The starting design is a 72-residue minibinder that lays its second and third helices against the bacterial DNA repair protein RadC. Every structure and every effect on binding described here is a computational prediction, not a measurement.

Target sequence: MSEEKYKSYTVKELPPDDRPREKLLSKGAQNLSDAELIAILLRTGKKGKSVLEIARELLKIERNLAMLATKTVDSLQQISGIGKDKAATLAAAFELSRRILSQPKWLSDKKITSPQDVAEMFIPILRDENKEKFFVVCLNSSNKIIKHELISVGNLNSSVVHPREIFKVAIDNSSASIILIHNHPSGNPEPSSEDIRITKKMVETGKIMDIPVFDHLIIAGETYTSFVEKRLF

Starting design: MDERVRAAHEREFGSGPPKSRRQKQLMLLRVLGVIQELTLEAAAEGRADEVQDRLVQLLPEEYRAHERRMAQ

Predicted structure:
């Protein structure tokens, strides 16, 4: 029997629908694995190792995409198959991602019309987070996002999520309304009893403050739950 | 603890109604500050949830009672 071809396979040896670039074009980027996306950026492998094998090895060594994104060009080059050009390509891609997430342009240009509008902005930020993070999103009277602010990190409870902290942010930003957002690192989109209890307090406080809470969103991986859509308030 | 919240509310609203929506918001935010201090004190004893739930309920009750007095 010949040598095990799996270790020597190139991307061209895959069925067309399994080749990363062809898969992206036919099924969309959201249907690719992290390794497949990285393989597209790297373009080519090296002698004896396909680009997909290099991408899988990167993610194995670095645990996940978020950790990989923290590596310097020099650090990336320590990995077999990653030379100066490939390391620069990865570093540039990760820097573009950081700049996109940090830019307020979508905050000033987009009127919020549905829970999905907000969820699409926050899924890329929160889907890979290892801890619960709770945000307040401030809206103006035209339903445009003015600002989002991190209130707490860690499991939700009254010690870290207090109406004073949320409404201070809202008042300081002259908000007409707010949206609450947090993530479930487990990937379970269902609200806990604590999530529901905290949300009811914020909604009641907002009524008195004349700053209504329009919704509370839970981000779980690529999905979300809206309290309003579930009729939880 | 309830007495400290009621005292804070009287300190803010006892001289008359707020002059604007923003002044109302700032006055209520200061009462929430007292509630937060009490919640943090209770957290040291593992009672933060209980205390916050109770004291946050006083906020609308005291405000509505104030509004009724001013409407006379």
């Amino acid at each position: 029997m010949s040598e095990e071809k799996y270790k020597s396979y190139t991307v061209k040896e895959l069925p067309p629908d399994d080749r990363p670039r062809e898969k992206l074009l036919s099924k969309g980027a959201q249907n690719l694995s992290d390794a497949e996306l990285i393989a597209i950026l790297l373009r080519t492998g090296k002698k004896g190792k396909s680009v997909l094998e290099i991408a899988r090895e990167l993610l194995k060594i670095e645990r996940n995409l978020a950790m990989l994104a923290t590596k310097t060009v020099d650090s990336l080059q320590q990995i077999s198959g990653i030379g100066k050009d490939k390391a620069a390509t990865l570093a540039a891609a990760f820097e573009l991602s950081r700049r996109i997430l940090s830019q307020p342009k979508w905050l000033s240009d987009k009127k919020i019309t549905s829970p999905q509008d907000v969820a699409e902005m926050f899924i890329p930020i929160l889907r890979d987070e290892n801890k619960e993070k709770f945000f307040v999103v401030c809206l103006n009277s035209s339903n445009k996002i003015i600002k989002h602010e991190l209130i707490s990190v860690g499991n939700l409870n009254s010690s870290v999520v207090h109406p004073r902290e949320i409404f201070k942010v809202a008042i300081d930003n002259s908000s007409a309304s707010i949206i609450l957002i947090h993530n479930h690192p487990s990937g379970n989109p269902e609200p806990s009893s604590e999530d529901i209890r905290i949300t009811k307090k914020m909604v009641e406080t907002g009524k008195i403050m004349d700053i209504p809470v329009f919704d509370h969103l839970i981000i779980a991986g690529e999905t979300y739950t809206s309290f309003v859509e579930k009729r939880l308030f | 603890m309830d007495e400290r919240v009621r005292a804070a509310h009287e300190r803010e609203f006892g001289s008359g109604p707020p002059k604007s929506r923003r002044q109302k918001q700032l006055m209520l935010l200061r009462v929430l500050g007292v509630i937060q201090e009490l919640t943090l004190e209770a957290a040291a004893e593992g009672r933060a949830d209980e205390v916050q739930d109770r004291l946050v309920q006083l906020l609308p009750e005291e405000y509505r009672a104030h509004e009724r007095r001013m409407a006379q």

Helix 2 of the binder runs from the target's loop at D210, across a largely nonpolar patch formed by P163, F167, I171, I208 and M209, to H162. Helix 3 lies alongside, offering polar side chains to the target's S158, R197 and K201 and reaching I208 at its far end. Throughout, residues numbered above 150 belong to the target, and all substitutions are in the binder. Each mutant is made from, and compared with, the best design so far, called the working design.

## Mutant 1: Q52Y

Q52, in helix 3, hydrogen-bonds to the target's K201 and to both the backbone and side chain of S158, while packing against S158 and H162. For the Q52Y variant, the interface is predicted to bind far worse. No reliable pose emerges, so the tyrosine's contacts are unknown. A bulky ring probably cannot reproduce the bonds of a slender amide that both donates and accepts. Q52 stays.

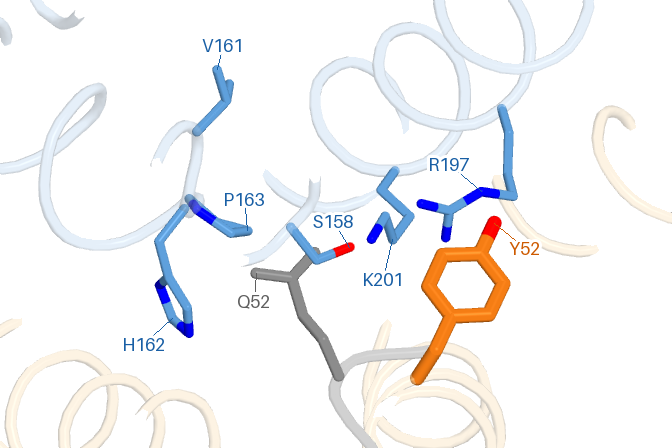
Q52Y laid onto the earlier design's pose near target S158, H162 and K201, with the old side chain gray, the new one orange and target residues blue. Only one of the repeated predictions is pictured each time, with dashes for its possible hydrogen bonds; only those that persist from model to model count as bonds in the text.

## Mutant 2: L28F and P60I

L28, in helix 2, packs against the target's I208 and M209, and P60, in helix 3, also rests on I208. Checked in silico, the pair looks like an upgrade. F28 keeps the leucine's partners, while I60 touches E204 as well as I208. Isoleucine offers more nonpolar surface than proline and restores a backbone NH to the helix, but this comparison cannot apportion the credit. Both substitutions enter the working design.

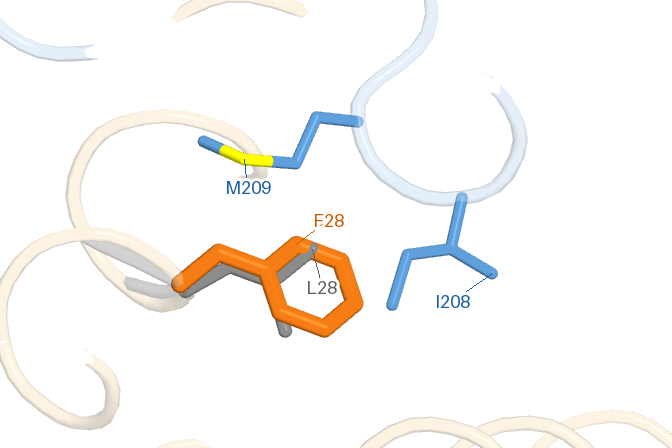
L28F beside target I208 and M209.

## Mutant 3: K24M and V56A

K24, in helix 2, forms a salt bridge with the target's D210 and hydrogen-bonds to the backbone of I208. V56, in helix 3, packs against K201 in the working design. The predicted effect of this variant is to reduce binding sharply. M24 only grazes I208, M209 and D210, and A56 hardly reaches K201. The binder's R21 picks up a salt bridge to D210 and L29 reaches M209, evidently without compensating. The lost charge, the lost packing or both could be responsible, and neither substitution is kept.

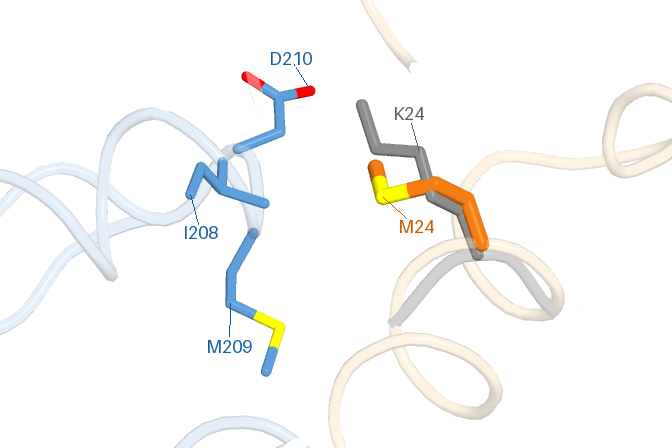
K24M beside target I208, M209 and D210.

## Mutant 4: Q52E

In the working design, Q52 bonds to the target's S158 and K201 and packs against both, as well as H162 and P163. Under Q52E, the interface is expected to become weaker. Glutamate gains a salt bridge to K201 and hydrogen-bonds to S158 and H162, but loses the bond to the S158 backbone and the packing on P163. Although similar in shape to glutamine, it lacks the amide's hydrogen-bond donor, which may matter more here than a complementary charge. Q52 is retained.

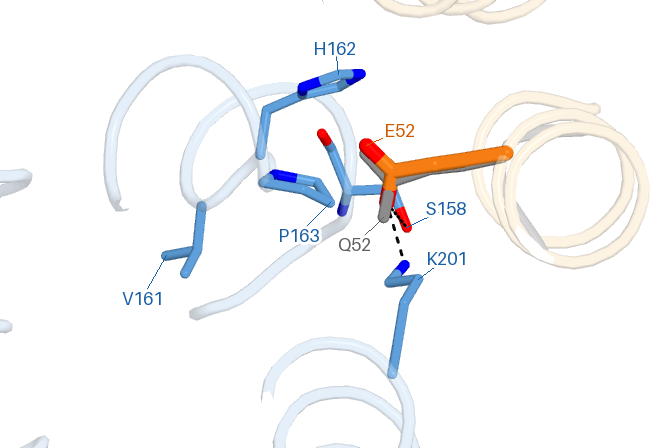
Q52E among target S158, H162, P163 and K201.

## Mutant 5: D49R

D49, in helix 3, hydrogen-bonds to the target's S158 and forms a salt bridge with R197, but also lies near the like-charged E194. When it comes to D49R, predicted binding stays about where it was. Arginine pairs with E194 and bonds to the backbone of N157, yet now sits close to R197. With opposite charges side by side on the target, the reversal seems to exchange one attraction and repulsion for another. The working design is unchanged.

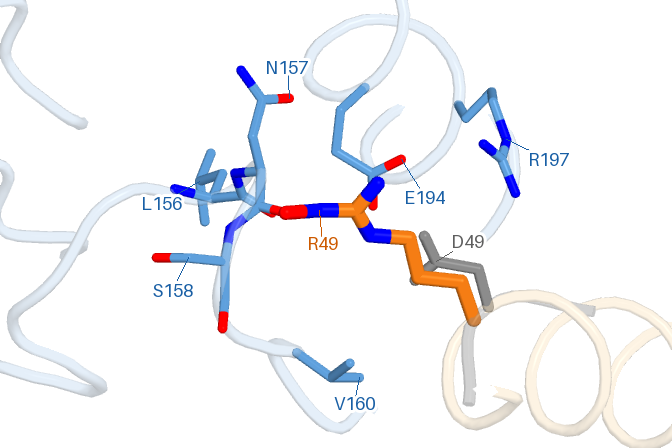
D49R near target N157, S158, E194 and R197.

## Mutant 6: L26Q

L26, in helix 2, only brushes the target's I171. For L26Q, the computed verdict is neutral. Glutamine makes the same glancing contact, while the binder's L29 shifts from R164 toward F167 and M209. Position 26 probably buries too little surface for its polarity to matter. The substitution is not adopted.

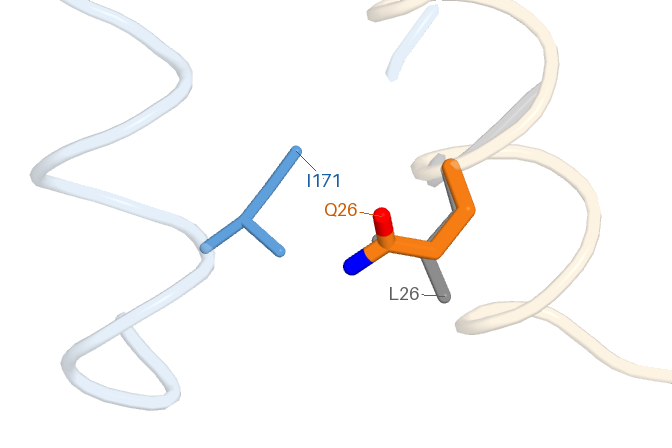
L26Q beside target I171.

## Mutant 7: D49S

Serine replaces the aspartate that links helix 3 to the target's S158 and R197. The D49S variant is predicted to bind no differently. S49 hydrogen-bonds to both residues, giving up the salt bridge but also escaping the repulsion from E194. A charge appears unnecessary here, though D49 remains in the working design.

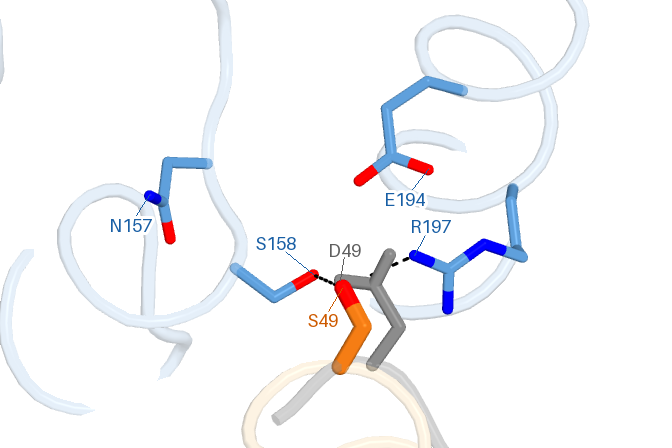
D49S near target S158, E194 and R197.

## Mutant 8: L29I and Y63I

L29, in helix 2, packs against the target's R164, K168 and I171, while Y63, in helix 3, rests on I208. In silico, this pair looks like a downgrade. I29 trades R164 for F167 and M209, and I63 still touches I208. Nearby, the binder's K24 loses its bonds to I208 and D210, and Q25 leaves I211, although R21 gains a salt bridge to D210. Isoleucine branches close to the backbone and may alter how the helices seat, but either substitution could be the cause. Both are dropped.

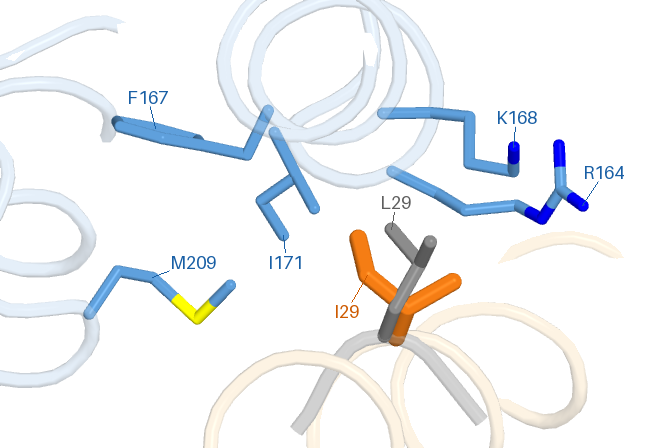
L29I among target R164, F167, K168, I171 and M209.

## Mutant 9: R22N

R22, in helix 2, hydrogen-bonds to the backbone of the target's I171. What R22N does to predicted binding is essentially nothing. The shorter asparagine scarcely reaches I171, so the arginine's bond appears to be worth little, perhaps because water can satisfy the same backbone group. The working design keeps R22.

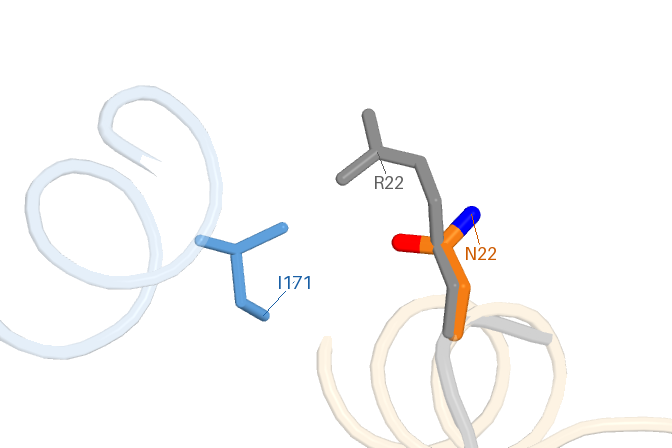
R22N beside target I171.

## Mutant 10: R22Y

Here tyrosine replaces the arginine that bonds to the target's I171 backbone. Under R22Y, the modelled interface becomes neither stronger nor weaker. The ring packs on I171, and the binder's Q52 gains a hydrogen bond to H162. The similar results with arginine, asparagine and tyrosine suggest a peripheral, permissive position. Y22 is not carried forward.

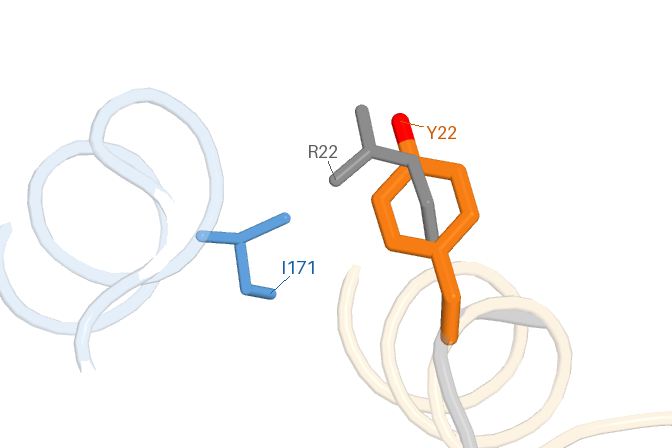
R22Y beside target I171.

## Mutant 11: G33E

G33, in helix 2, has no side chain and makes only slight contact with the target's R164. With G33E, computed binding holds roughly level. Glutamate packs against R164 but forms no salt bridge with it. Placing opposite charges near each other need not pay, especially if both remain well solvated. G33 stays.

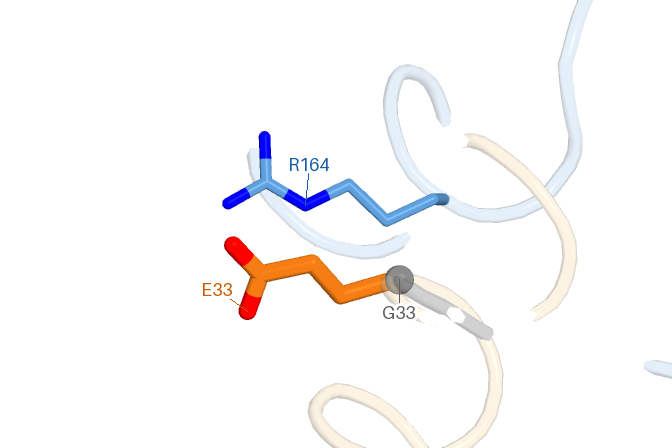
G33E beside target R164.

## Mutant 12: I35M and D49L

I35, in helix 2, only skims the target's H162 in the working design, while D49 bonds to S158 and R197. Looking at this pair, the predicted verdict is neutral. M35 is just as distant, and L49 keeps only packing against R197. Elsewhere, the binder's L32, Q52 and D53 gain contacts with T205, the V161 backbone and K201, respectively, while L29 leaves R164 and I60 leaves I208. These shifts may offset one another. Neither substitution is kept.

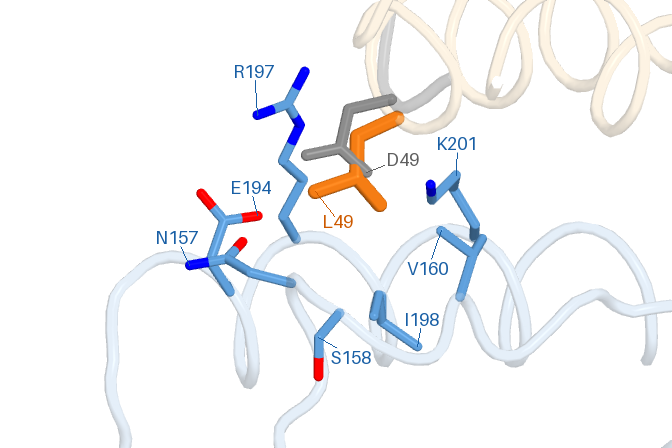
D49L near target S158, E194, R197 and K201.

## Mutant 13: R22K and D49S

This mutant replaces both the arginine bonded to the target's I171 backbone and the aspartate bonded to S158 and R197. The interface is predicted to bind about as well as before. K22 packs on I171, and this time S49 makes only faint contact with S158 and R197. Polar bonds at both sites thus seem dispensable even together. The working design stands.

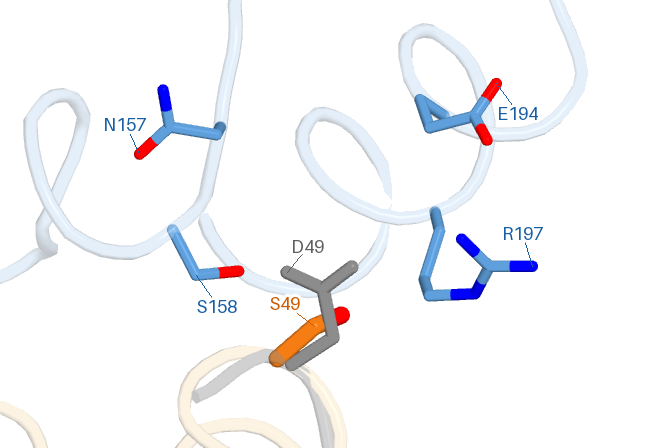
D49S near target N157, S158, E194 and R197.

## Mutant 14: Q23E and D49E

Q23, in helix 2, has no persistent contact with the target, whereas D49 engages S158 and R197. Checked computationally, the pair looks like a wash. E23 also stays clear of the target. E49 loses the S158 bonds but keeps the R197 salt bridge and the unfavorable proximity to E194, so the electrostatic balance probably changes little. Neither is adopted.

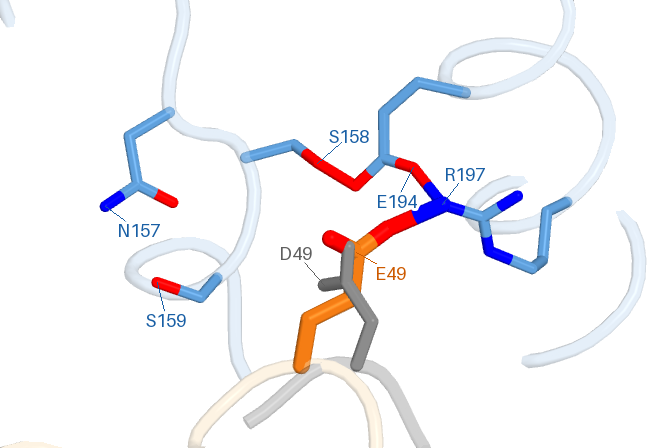
D49E near target S158, E194 and R197.

## Mutant 15: D49A

Alanine removes the carboxylate through which D49 engages the target's S158 and R197. Relative to the working design, the predicted effect on binding is negligible. A49 hardly touches either residue. This simple truncation suggests that the aspartate's many contacts yield little net benefit once the repulsion from E194 and the cost of shedding water are paid. D49 stays in place.

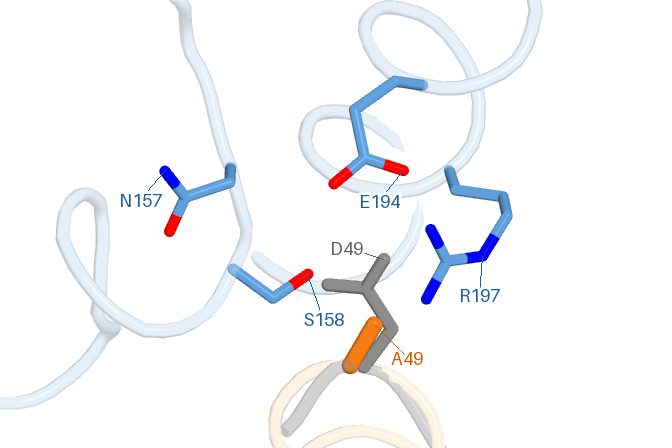
D49A near target S158, E194 and R197.

## Mutant 16: Q36D and D49S

Q36, in helix 2, packs against the target's H162 and R164, hydrogen-bonds to E165, and bonds to H162 through its own backbone. D49 contacts S158 and R197. Under these substitutions, the interface is expected to stay about as strong. D36 keeps the packing and a hydrogen bond to H162 but loses E165, while S49 only grazes V160, E194 and R197. The binder's L29 gains F167 and M209, and Q52 stops packing on H162. The E165 bond appears expendable in this setting. Neither substitution is retained.

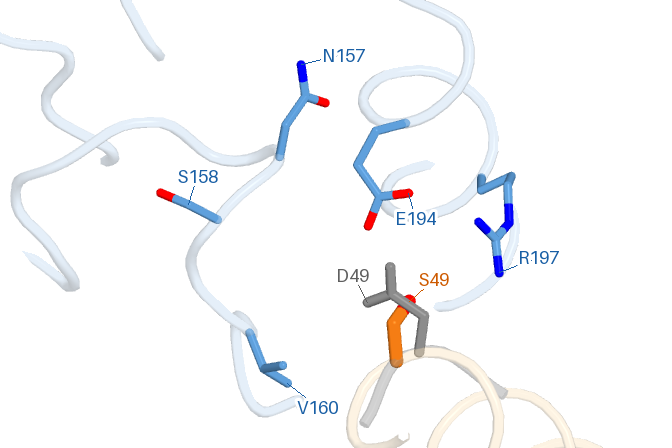
D49S near target V160, E194 and R197.

## Mutant 17: F28L

F28 packs against the target's I208 and M209, and this substitution restores the original leucine while leaving I60 in place. With F28L, predicted binding gets better. Leucine touches the same residues, and the neighboring L29 now packs on F167. The smaller side chain may let helix 2 settle more closely. The earlier gain from L28F with P60I can therefore be assigned to P60I. This mutant becomes the working design.

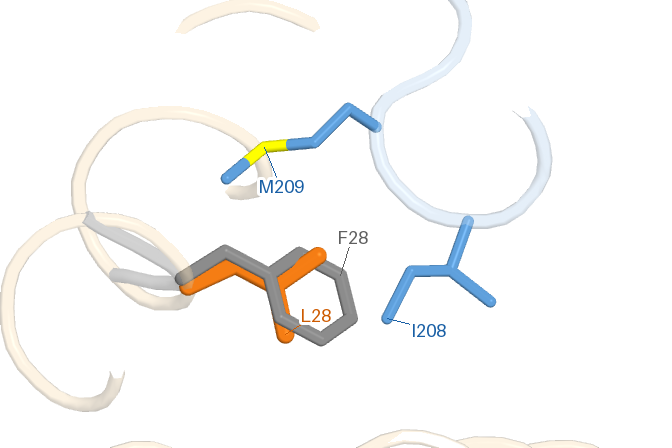
F28L beside target I208 and M209.

## Mutant 18: R21D and L28Q

R21, in helix 2, packs on the target's D210 and hydrogen-bonds to its backbone, while L28 covers I208 and M209. For this pair, the computed verdict is strongly unfavorable. The complex has no dependable pose from which to read contacts. Aspartate would bring a negative charge toward D210, and glutamine would put a polar group on a nonpolar patch. Either could be damaging, and both are discarded.

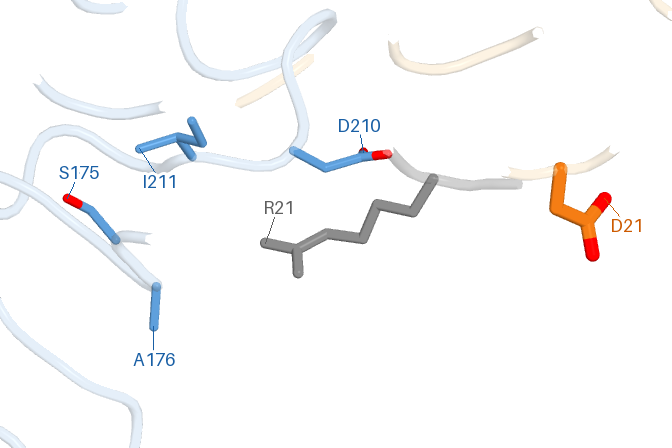
R21D laid onto the earlier design's pose near target S175, A176, D210 and I211.

## What the target asks of a binder

The best design overall is mutant 17, which differs from the start only by P60I. It is predicted to bind far better than the starting design, with a confidently modelled interface in which I60 packs on the target's E204 and I208 and the binder's R64 forms a salt bridge with E204.

Final design: MDERVRAAHEREFGSGPPKSRRQKQLMLLRVLGVIQELTLEAAAEGRADEVQDRLVQLLIEEYRAHERRMAQ

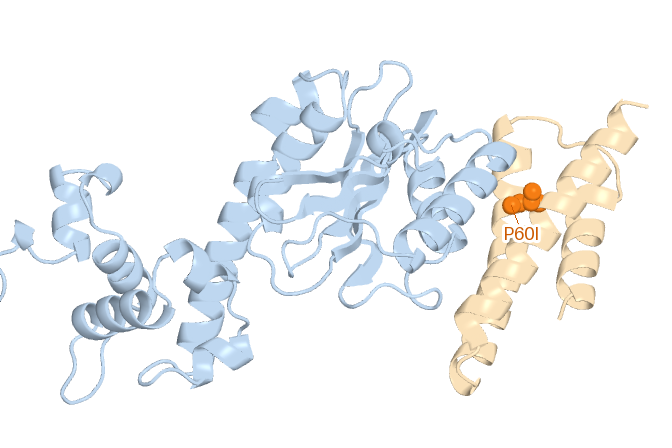
The whole final complex, with the target pale blue, the binder pale orange and the side chain that differs from the start shown as orange spheres.

The predictions favor a well-fitted nonpolar core over the target's P163, F167, I171, I208 and M209. Isoleucine is preferred to proline at binder position 60, and leucine to phenylalanine at 28. L29, L32, V56 and Y63 complete the packing, although L32 was never varied and the others were changed only in pairs.

Beside this core, the predictions favor glutamine at 52, where a neutral amide bridges the target's S158 and K201. They also support keeping the basic R21 and K24 near D210, again on evidence from paired substitutions. Positions 22, 26, 33 and 49 tolerate the replacements tried, as do 23, 35 and 36 in combination with changes at 49. The changes to avoid, by these predictions, are a bulky ring or an acid at 52, and the pairs K24M with V56A, L29I with Y63I, and R21D with L28Q.